A tyrosine, the second of an adjacent pair in a surface loop, lay at the heart of the site on the target, coproporphyrinogen III oxidase from Enterococcus. A 90-residue helical minibinder was modelled against it. All structures and binding effects described here came from computation, and none was measured in a laboratory.

Target sequence: MPKHDFTIVPHSEKLTYKDVELKDAVSVDDALILYLLDSLQWVESSWNDIFKKNIGINYYGVTFFVGEEITHLKSILESWVSLFKNAPNEFTMQKAIYPEEPFFKENILKELLSVIKLCDTALLENNVLVHYGI

Starting binder: GLKFADILARAKNAKDRAILEFMVRRLVKESKDAGVSPEEFVEQNYEIRPEKAEERFKYILKLAGKGGLVTNTDSIKKEIVELMKAAAAQ

Predicted structure:
Amino acid sequence: MPKHDFTIVPHSEKLTYKDVELKDAVSVDDALILYLLDSLQWVESSWNDIFKKNIGINYYGVTFFVGEEITHLKSILESWVSLFKNAPNEFTMQKAIYPEEPFFKENILKELLSVIKLCDTALLENNVLVHYGI
Amino acid sequence: GLKFADILARAKNAKDRAILEFMVRRLVKESKDAGVSPEEFVEQNYEIRPEKAEERFKYILKLAGKGGLVTNTDSIKKEIVELMKAAAAQ
């Protein structure tokens, strides 16, 4: 199962993918990212370079979220946490790209809450949330 | 080169076939959205994220029944470009 990585880097107007180190990153399964993908396309971001504005995640590259973009991403992830709290402990989802791959509620919530914690830290420190795709 | 349907048929099972199709079609979509050729897109992937790009491209080739047969980076790039072109034609 490919994994996406999330981390925080210092803010810079010249920030590019070359400045990203994956030290202490939070990993999220690709199956979960793909399930959320349509909602992630609502969030403004930057792809590969902080000045190259785009929308959503750079699935095969690097994504930067800053300021209100981090707040918006956090809000979407919190909504998914609330939804998944209602799920069974183990389930499958129809039309998943990974067919018959089981979702474990505890793992989903752990991954989402870990990214939400990174969002909070990045906002508090006025830094950049980084998504490192597959 | 093979038609994309013939490439997909080489996948071990229906699960691997579905993942393979999604991943290759997503490569095609993102290259088109970026306005670059398959060759340029693959080179950009290696420039931006060399270890992740190689790991993921090897995973795609494994799904396509080519696991362990293509290990050289230049050959991996060529095979992925051929997959993208086959998918774009269908």
């Amino acid at each position: 199962m490919p994994k996406h990585d999330f981390t925080i880097v210092p803010h810079s107007e010249k920030l590019t993918y070359k400045d990203v180190e994956l030290k202490d990153a939070v990993s999220v399964d690709d199956a979960l990212i793909l399930y959320l993908l349509d909602s992630l396309q609502w969030v403004e971001s930057s792809w590969n370079d902080i000045f190259k504005k785009n929308i959503g995640i750079n699935y095969y590259g690097v994504t930067f979220f800053v300021g209100e973009e981090i707040t918006h991403l956090k809000s979407i992830l919190e909504s998914w946490v609330s939804l998944f709290k209602n799920a069974p402990n183990e389930f499958t989802m129809q039309k998943a790209i990974y067919p018959e791959e089981p979702f474990f509620k505890e793992n989903i919530l752990k991954e989402l809450l870990s990214v939400i914690k990174l969002c909070d830290t990045a906002l508090l420190e006025n830094n950049v949330l980084v998504h490192y795709g597959i | 080169g093979l038609k994309f349907a013939d490439i997909l048929a080489r996948a071990k099972n229906a699960k691997d076939r579905a993942i393979l199709e999604f991943m290759v079609r997503r490569l095609v979509k993102e290259s088109k959205d970026a306005g670059v050729s398959p060759e340029e897109f693959v080179e950009q992937n290696y420039e931006i994220r060399p270890e992740k790009a190689e790991e993921r491209f090897k995973y795609i080739l494994k799904l396509a029944g080519k696991g362990g047969l293509v290990t050289n980076t230049d050959s991996i790039k060529k095979e992925i470009v051929e997959l993208m072109k086959a998918a774009a034609a269908q």

The binder's second helix ran along target Tyr59, Tyr60 and the loop from Ile97 to Pro99. Its third helix met target Tyr17, while the following loop and fourth helix reached both ends of the target chain. Each variant carried several swaps and was compared with the parent sequence, the best design up to that point.

Variant p.Lys15Glu/Arg49Tyr merited a look, as it impaired predicted binding. Glu15, in the second helix, still touched target Pro99 but brought negative charge near target Glu100 and Glu101. In the binder's loop, Tyr49 lay against target Leu22 and Tyr132, without the arginine's hydrogen bond to the target Gly133 backbone. Either the repulsion or the lost bond could have been responsible.

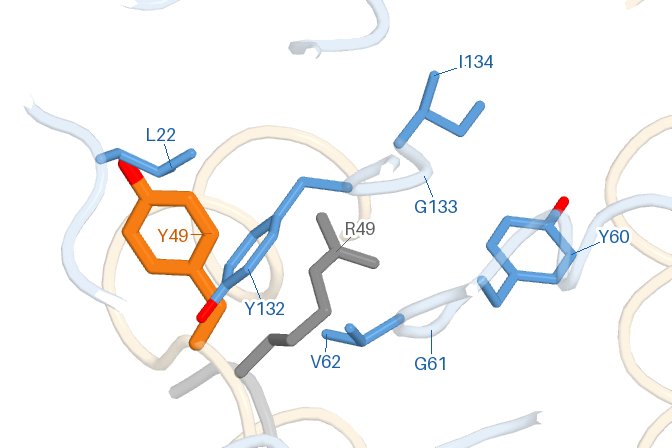
The p.Arg49Tyr swap near target Leu22, Tyr132 and Gly133, with the old side chain gray, the new one orange and target residues blue. Dashes in these pictures mark polar contacts in a single prediction; the text counts only contacts that most of the models share.

For predicted binding, p.Ile48Gly/Lys52Asn was detrimental. Ile48 had rested on target Tyr17 and Asn48, contacts that glycine could not supply. Lys52, in the fourth helix, had formed a salt bridge with target Asp5 and hydrogen bonds to the backbone of target Lys3 and Gly133. The shorter, neutral asparagine only grazed the target.

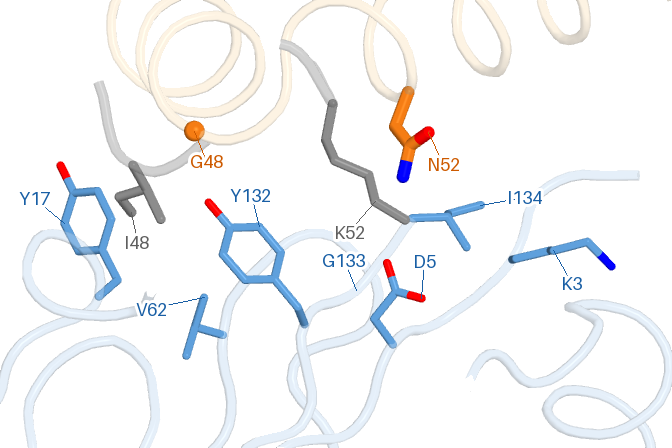
The p.Ile48Gly/Lys52Asn swaps beside target Lys3, Asp5, Tyr17 and Gly133.

The binder bearing p.Phe22His/Met23Val fell far short of the parent sequence in the model. Phe22 had spanned a hydrophobic patch formed by target Leu34, Tyr59 and Ile97, of which the smaller, more polar histidine reached only Ile97. Val23 also lost the backbone hydrogen bond that Met23 had made to target Tyr60.

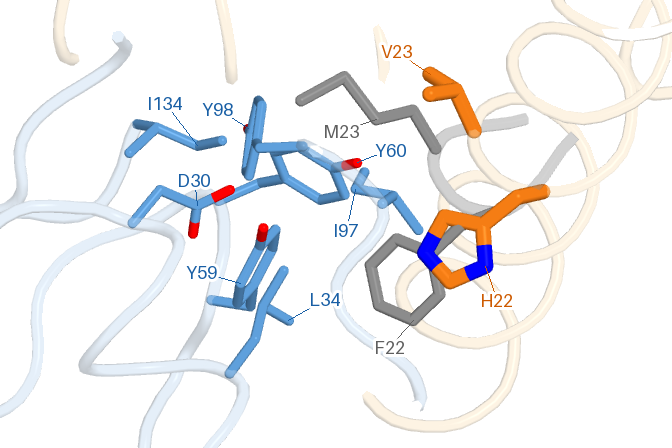
The p.Phe22His/Met23Val swaps among target Leu34, Tyr59, Tyr60 and Ile97.

Given p.Ile19Leu/Arg26Tyr/Ile48Asn, the model expected diminished binding. Leu19 added target Ile97 to its contact with Tyr98, and Tyr26 stayed on the target's tyrosine pair while hydrogen bonding to target Gln41. In the third helix, however, the binder's Asn48 retained only target Tyr17, and Glu47 lost its hydrogen bond to that residue. These losses may have outweighed the gains.

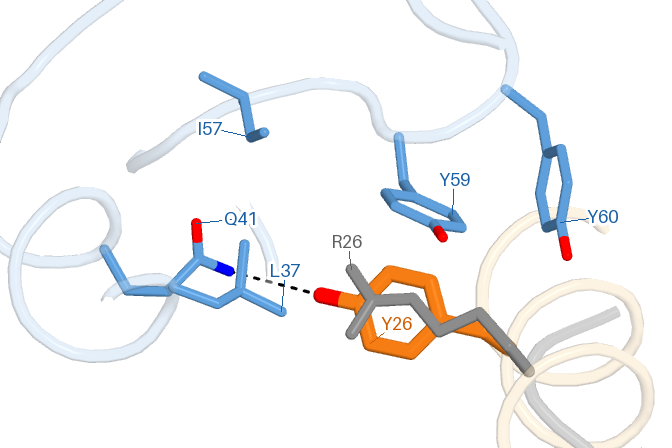
The p.Arg26Tyr swap beside target Gln41, Tyr59 and Tyr60.

With p.Arg49His/Lys52Phe, the binder was predicted to bind far less avidly. No reliable pose emerged, so the new contacts could not be read. Both original side chains had hydrogen bonded to the target Gly133 backbone, and short, rigid rings were probably poor substitutes for these long, positively charged donors.

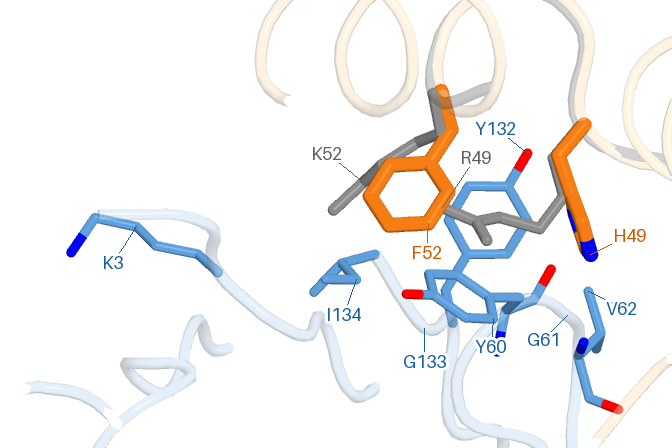
The p.Arg49His/Lys52Phe swaps, overlaid on the parent pose, near target Lys3, Tyr132, Gly133 and Ile134.

Computed affinity after p.Lys15Ile/Glu47Ile was reduced. Ile15 preserved the contact with target Pro99 but removed a positive charge near an acidic loop. Glu47 had both leaned on and hydrogen bonded to target Tyr17, whereas isoleucine, lacking a polar group, scarcely reached it.

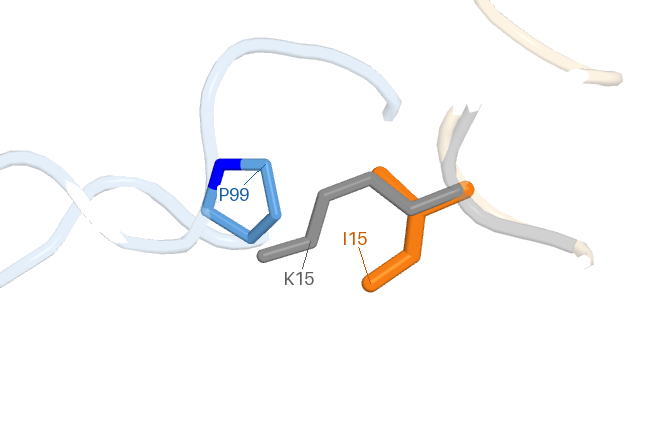
The p.Lys15Ile swap at target Pro99, with the old binder overlaid on the new pose.

Variant p.Lys15Arg/Arg26Asp was of interest because it left predicted binding about where it was. Arg15 exchanged the contact with target Pro99 for a salt bridge to target Glu101. Asp26 hydrogen bonded to target Tyr60, but it and Phe22 both left target Tyr59, and Met23 lost its backbone bond. Gains and losses apparently balanced, and the parent sequence was kept.

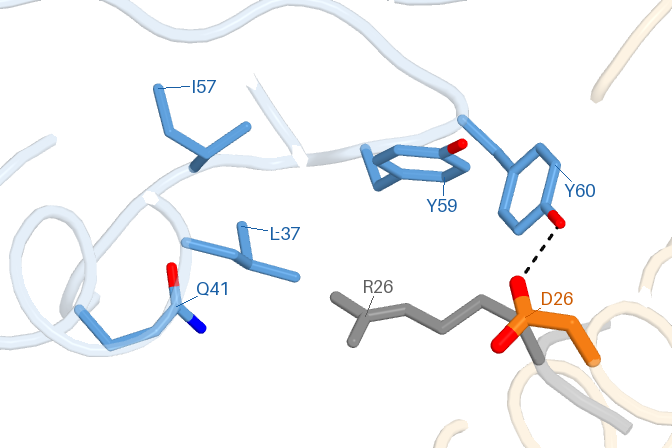
The p.Arg26Asp swap next to target Tyr59 and Tyr60.

For modelled binding, p.Met23Phe/Arg26Asn/Asn45Val was strongly detrimental. Phe23 kept the backbone bond to target Tyr60 and added contact with target Tyr59. Asn26 remained on both tyrosines, and position 45 stayed marginal. Binder Arg56 lost its hydrogen bond to the target Ile134 backbone, perhaps disturbed by the bulkier residue at 23, but the contacts did not explain so large a drop.

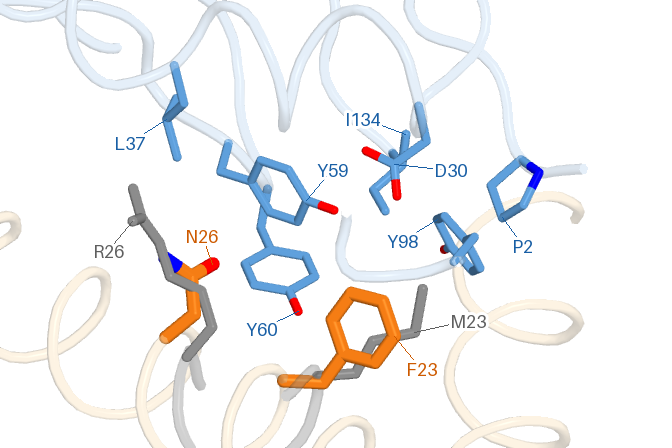
The p.Met23Phe/Arg26Asn swaps around target Tyr59, Tyr60 and Ile134.

The binder bearing p.Lys15Glu/Met23Glu was predicted to underperform the parent sequence. Glu23 gained a further hydrogen bond to target Tyr60, but it sat near target Asp30, just as Glu15 sat near target Glu100. Binder Arg56 also lost its contact with target Tyr60 and its bond to the Ile134 backbone. Like charges probably cost more than the new bond returned.

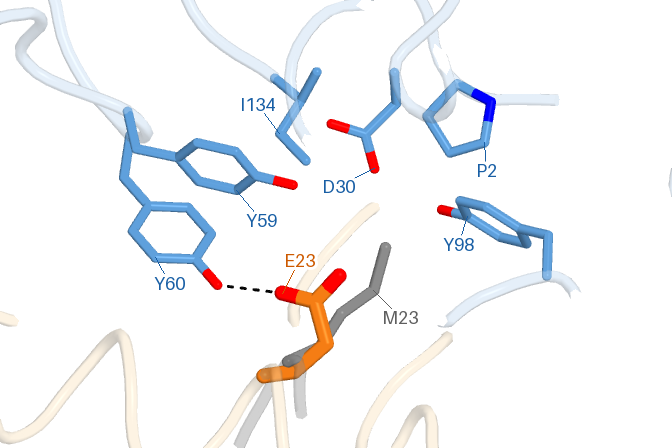
The p.Met23Glu swap near target Asp30 and Tyr60.

Given p.Arg26Gln/Ala53Ser, the model expected improved binding. Gln26 lay across target Tyr59 and Tyr60 as arginine had, position 53 made no steady contact before or after, and Glu47 lost its hydrogen bond to target Tyr17. The contacts therefore did not account for the gain. Both swaps passed into the parent sequence, in which Lys15 now paired with target Glu101 and Arg49 bonded to the backbone of target Tyr60, Gly133 and Ile134.

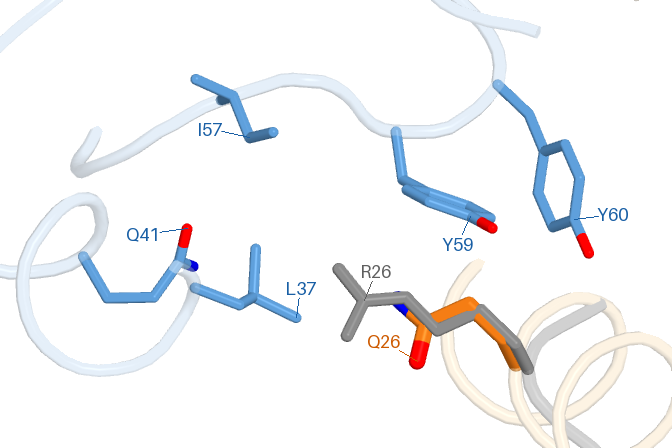
The p.Arg26Gln swap alongside target Tyr59 and Tyr60.

With p.Ala18Asn/Phe22Leu/Tyr59Glu, the binder was expected to hold the target much less avidly. Asn18 gave up alanine's contact with target Pro99, and Leu22 kept target Leu34 and Ile97 but missed the target's Tyr59. Replacing the binder's own Tyr59, in the fourth helix, released target Pro2, and the Lys15 salt bridge also disappeared. New hydrogen bonds from binder Glu30 to the target backbone evidently did not compensate.

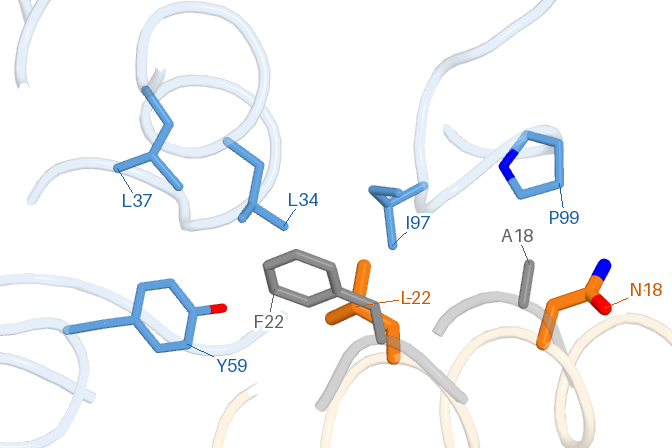
The p.Ala18Asn/Phe22Leu swaps facing target Leu34, Tyr59, Ile97 and Pro99.

Predicted affinity after p.Ile19Lys/Glu30Leu/Arg49Glu was sharply reduced, and the model found no dependable pose. In the parent sequence, Ile19 had touched target Tyr98 and Glu30 target Tyr60. Glutamate could not donate the hydrogen bonds that Arg49 had made to the target backbone, making that swap a plausible cause, although it was not tested alone.

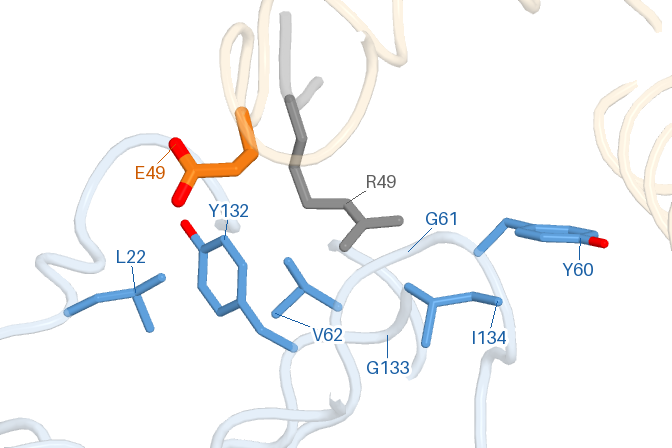
The p.Arg49Glu swap near target Tyr60, Tyr132, Gly133 and Ile134.

Variant p.Ile19Ala/Ile48Arg/Tyr59Glu deserved attention, since it greatly impaired modelled binding. The pose shifted, Ala19 no longer reached target Tyr98, and Glu59 only brushed target Pro2. Arg48 extended beyond target Tyr17 to Gly61 and Tyr132 and bonded to the target Tyr60 backbone, while Arg49 lost its own bond there. The neighbouring arginines may have competed for the same space.

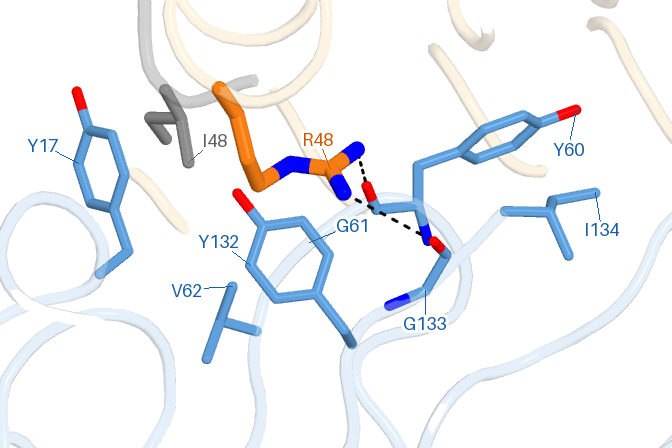
The p.Ile48Arg swap among target Tyr17, Tyr60, Gly61 and Tyr132.

For computed binding, p.Phe22Val/Met23Trp was highly unfavorable. Val22, like histidine and leucine before it, failed to reach target Tyr59. Trp23 hydrogen bonded to that tyrosine and also touched target Pro2 and Ile134, but the binder's Tyr59 left Pro2 and Ala18 left target Pro99. The large indole may have made its contacts at the expense of existing ones.

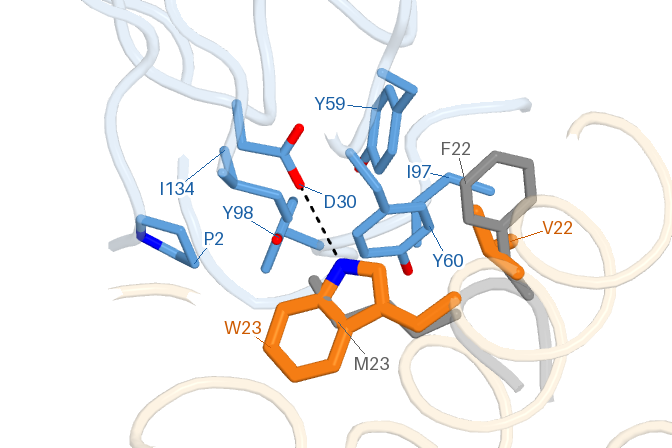
The p.Phe22Val/Met23Trp swaps near target Pro2, Tyr59, Tyr60 and Ile97.

The binder bearing p.Lys15Arg/Asp33Ala/Ile48Gln outperformed the parent sequence in the prediction. Arg15 retained lysine's contact with target Pro99 and its salt bridge to Glu101, Gln48 stayed on target Tyr17, and position 33 had no steady partner in either form. Removing an acid may have helped against an acidic target, but the contacts singled out no swap. All three were carried forward.

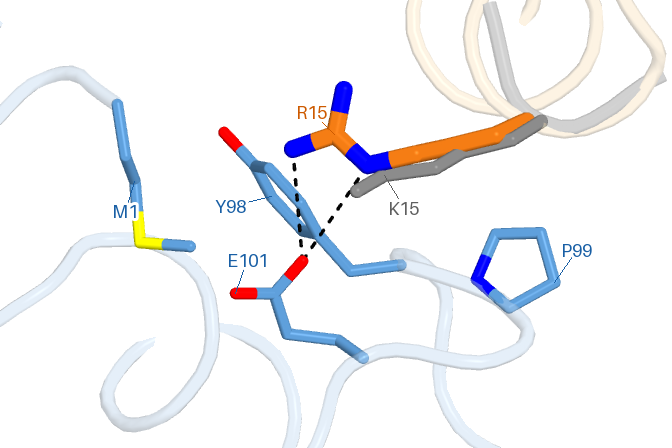
The p.Lys15Arg swap beside target Pro99 and Glu101.

Given p.Ala18Ser/Glu30Asp/Gln48Thr, the model expected weaker binding. The binder's Asp30 touched target Trp47 and bonded to the backbone of target Tyr59 and Tyr60, while Thr48 remained on target Tyr17. However, Ser18 lost target Pro99, Arg15 lost its salt bridge, and the binder's Tyr59 left target Pro2. Closer engagement at one end of the second helix seemed to loosen the other.

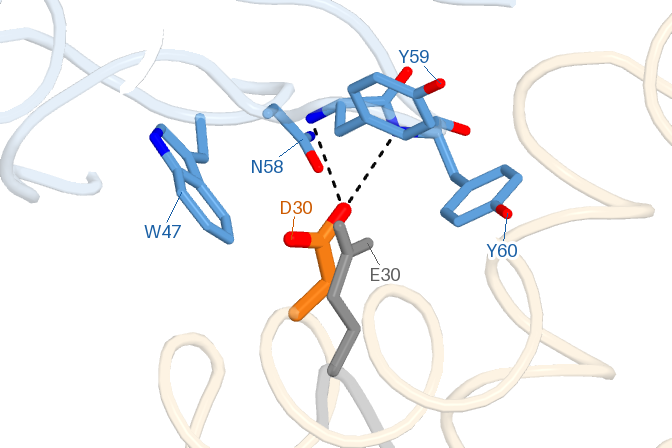
The p.Glu30Asp swap near target Trp47, Tyr59 and Tyr60.

With p.Met23Phe/Gln48Arg, the binder was predicted to bind much less avidly. Phe23 again added contact with target Tyr59, and Arg48 again reached target Tyr132 and the Tyr60 backbone. Arg49, meanwhile, lost its hydrogen bond to the target Ile134 backbone. Each new residue had already appeared in a much weaker variant, suggesting that added bulk here disrupted the binder's hold on the target's C-terminal end.

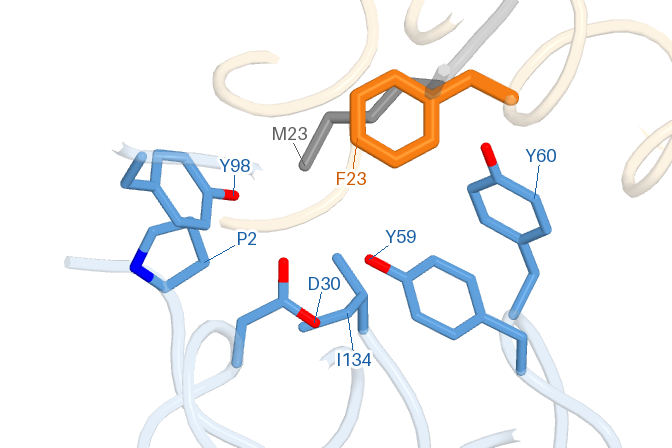
The p.Met23Phe swap near target Tyr59, Tyr60 and Ile134.

Modelled affinity after p.Phe22Ala/Lys52Glu was greatly reduced, with no trustworthy pose. Alanine was presumably too small to cover target Leu34, Tyr59 and Ile97. Glutamate reversed the charge of a lysine that had lain against target Tyr132 and Ile134. The contributions of the two swaps could not be separated.

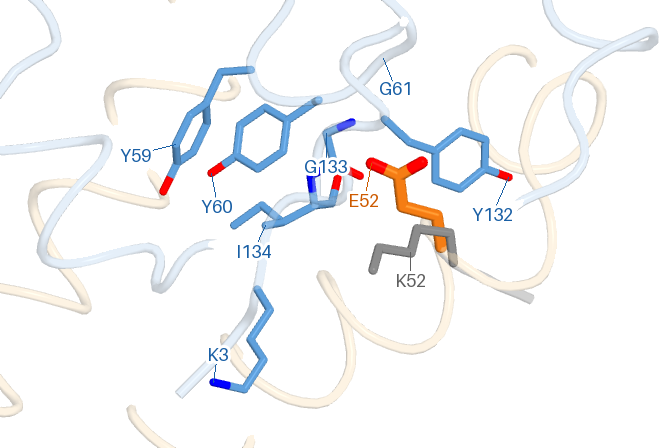
The p.Lys52Glu swap, overlaid on the parent pose, near target Tyr132 and Ile134.

The best design overall was p.Lys15Arg/Arg26Gln/Asp33Ala/Ile48Gln/Ala53Ser. It was predicted to bind far better than the starting binder, with a confidently modelled interface.

Final binder: GLKFADILARAKNARDRAILEFMVRQLVKESKAAGVSPEEFVEQNYEQRPEKSEERFKYILKLAGKGGLVTNTDSIKKEIVELMKAAAAQ

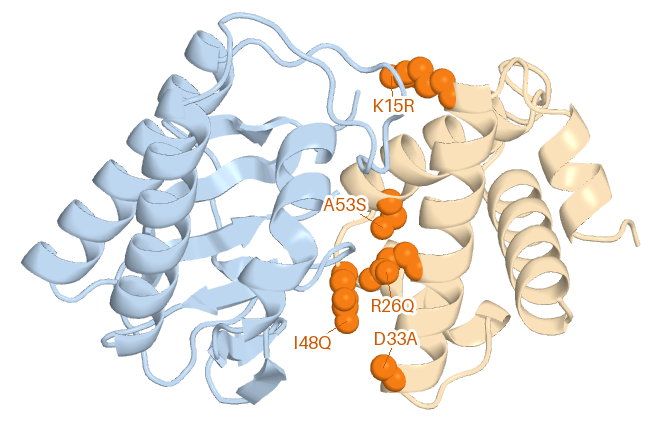
The final complex, with the target pale blue, the binder pale orange and side chains that differ from the start shown as orange spheres.

Because swaps were always combined, the preferences at single positions remained inferences. The predictions favored a large aromatic residue at binder position 22, covering target Leu34, Tyr59 and Ile97, and long, basic side chains at 49, 52 and 56, against the target's C-terminal end. Around target Tyr60, they favored Met23, Gln26, Leu27 and Glu30. They also favored a positive charge at 15 facing target Glu101, nonpolar Ala18 and Ile19 on target Pro99 and Tyr98, glutamine at 48 on target Tyr17, and tyrosine at 59 on target Pro2. They weighed against acids at 15, 23, 49, 52 or 59, smaller residues at 22, aromatic bulk at 23 and arginine at 48, and more generally against new contacts that came at the cost of established ones.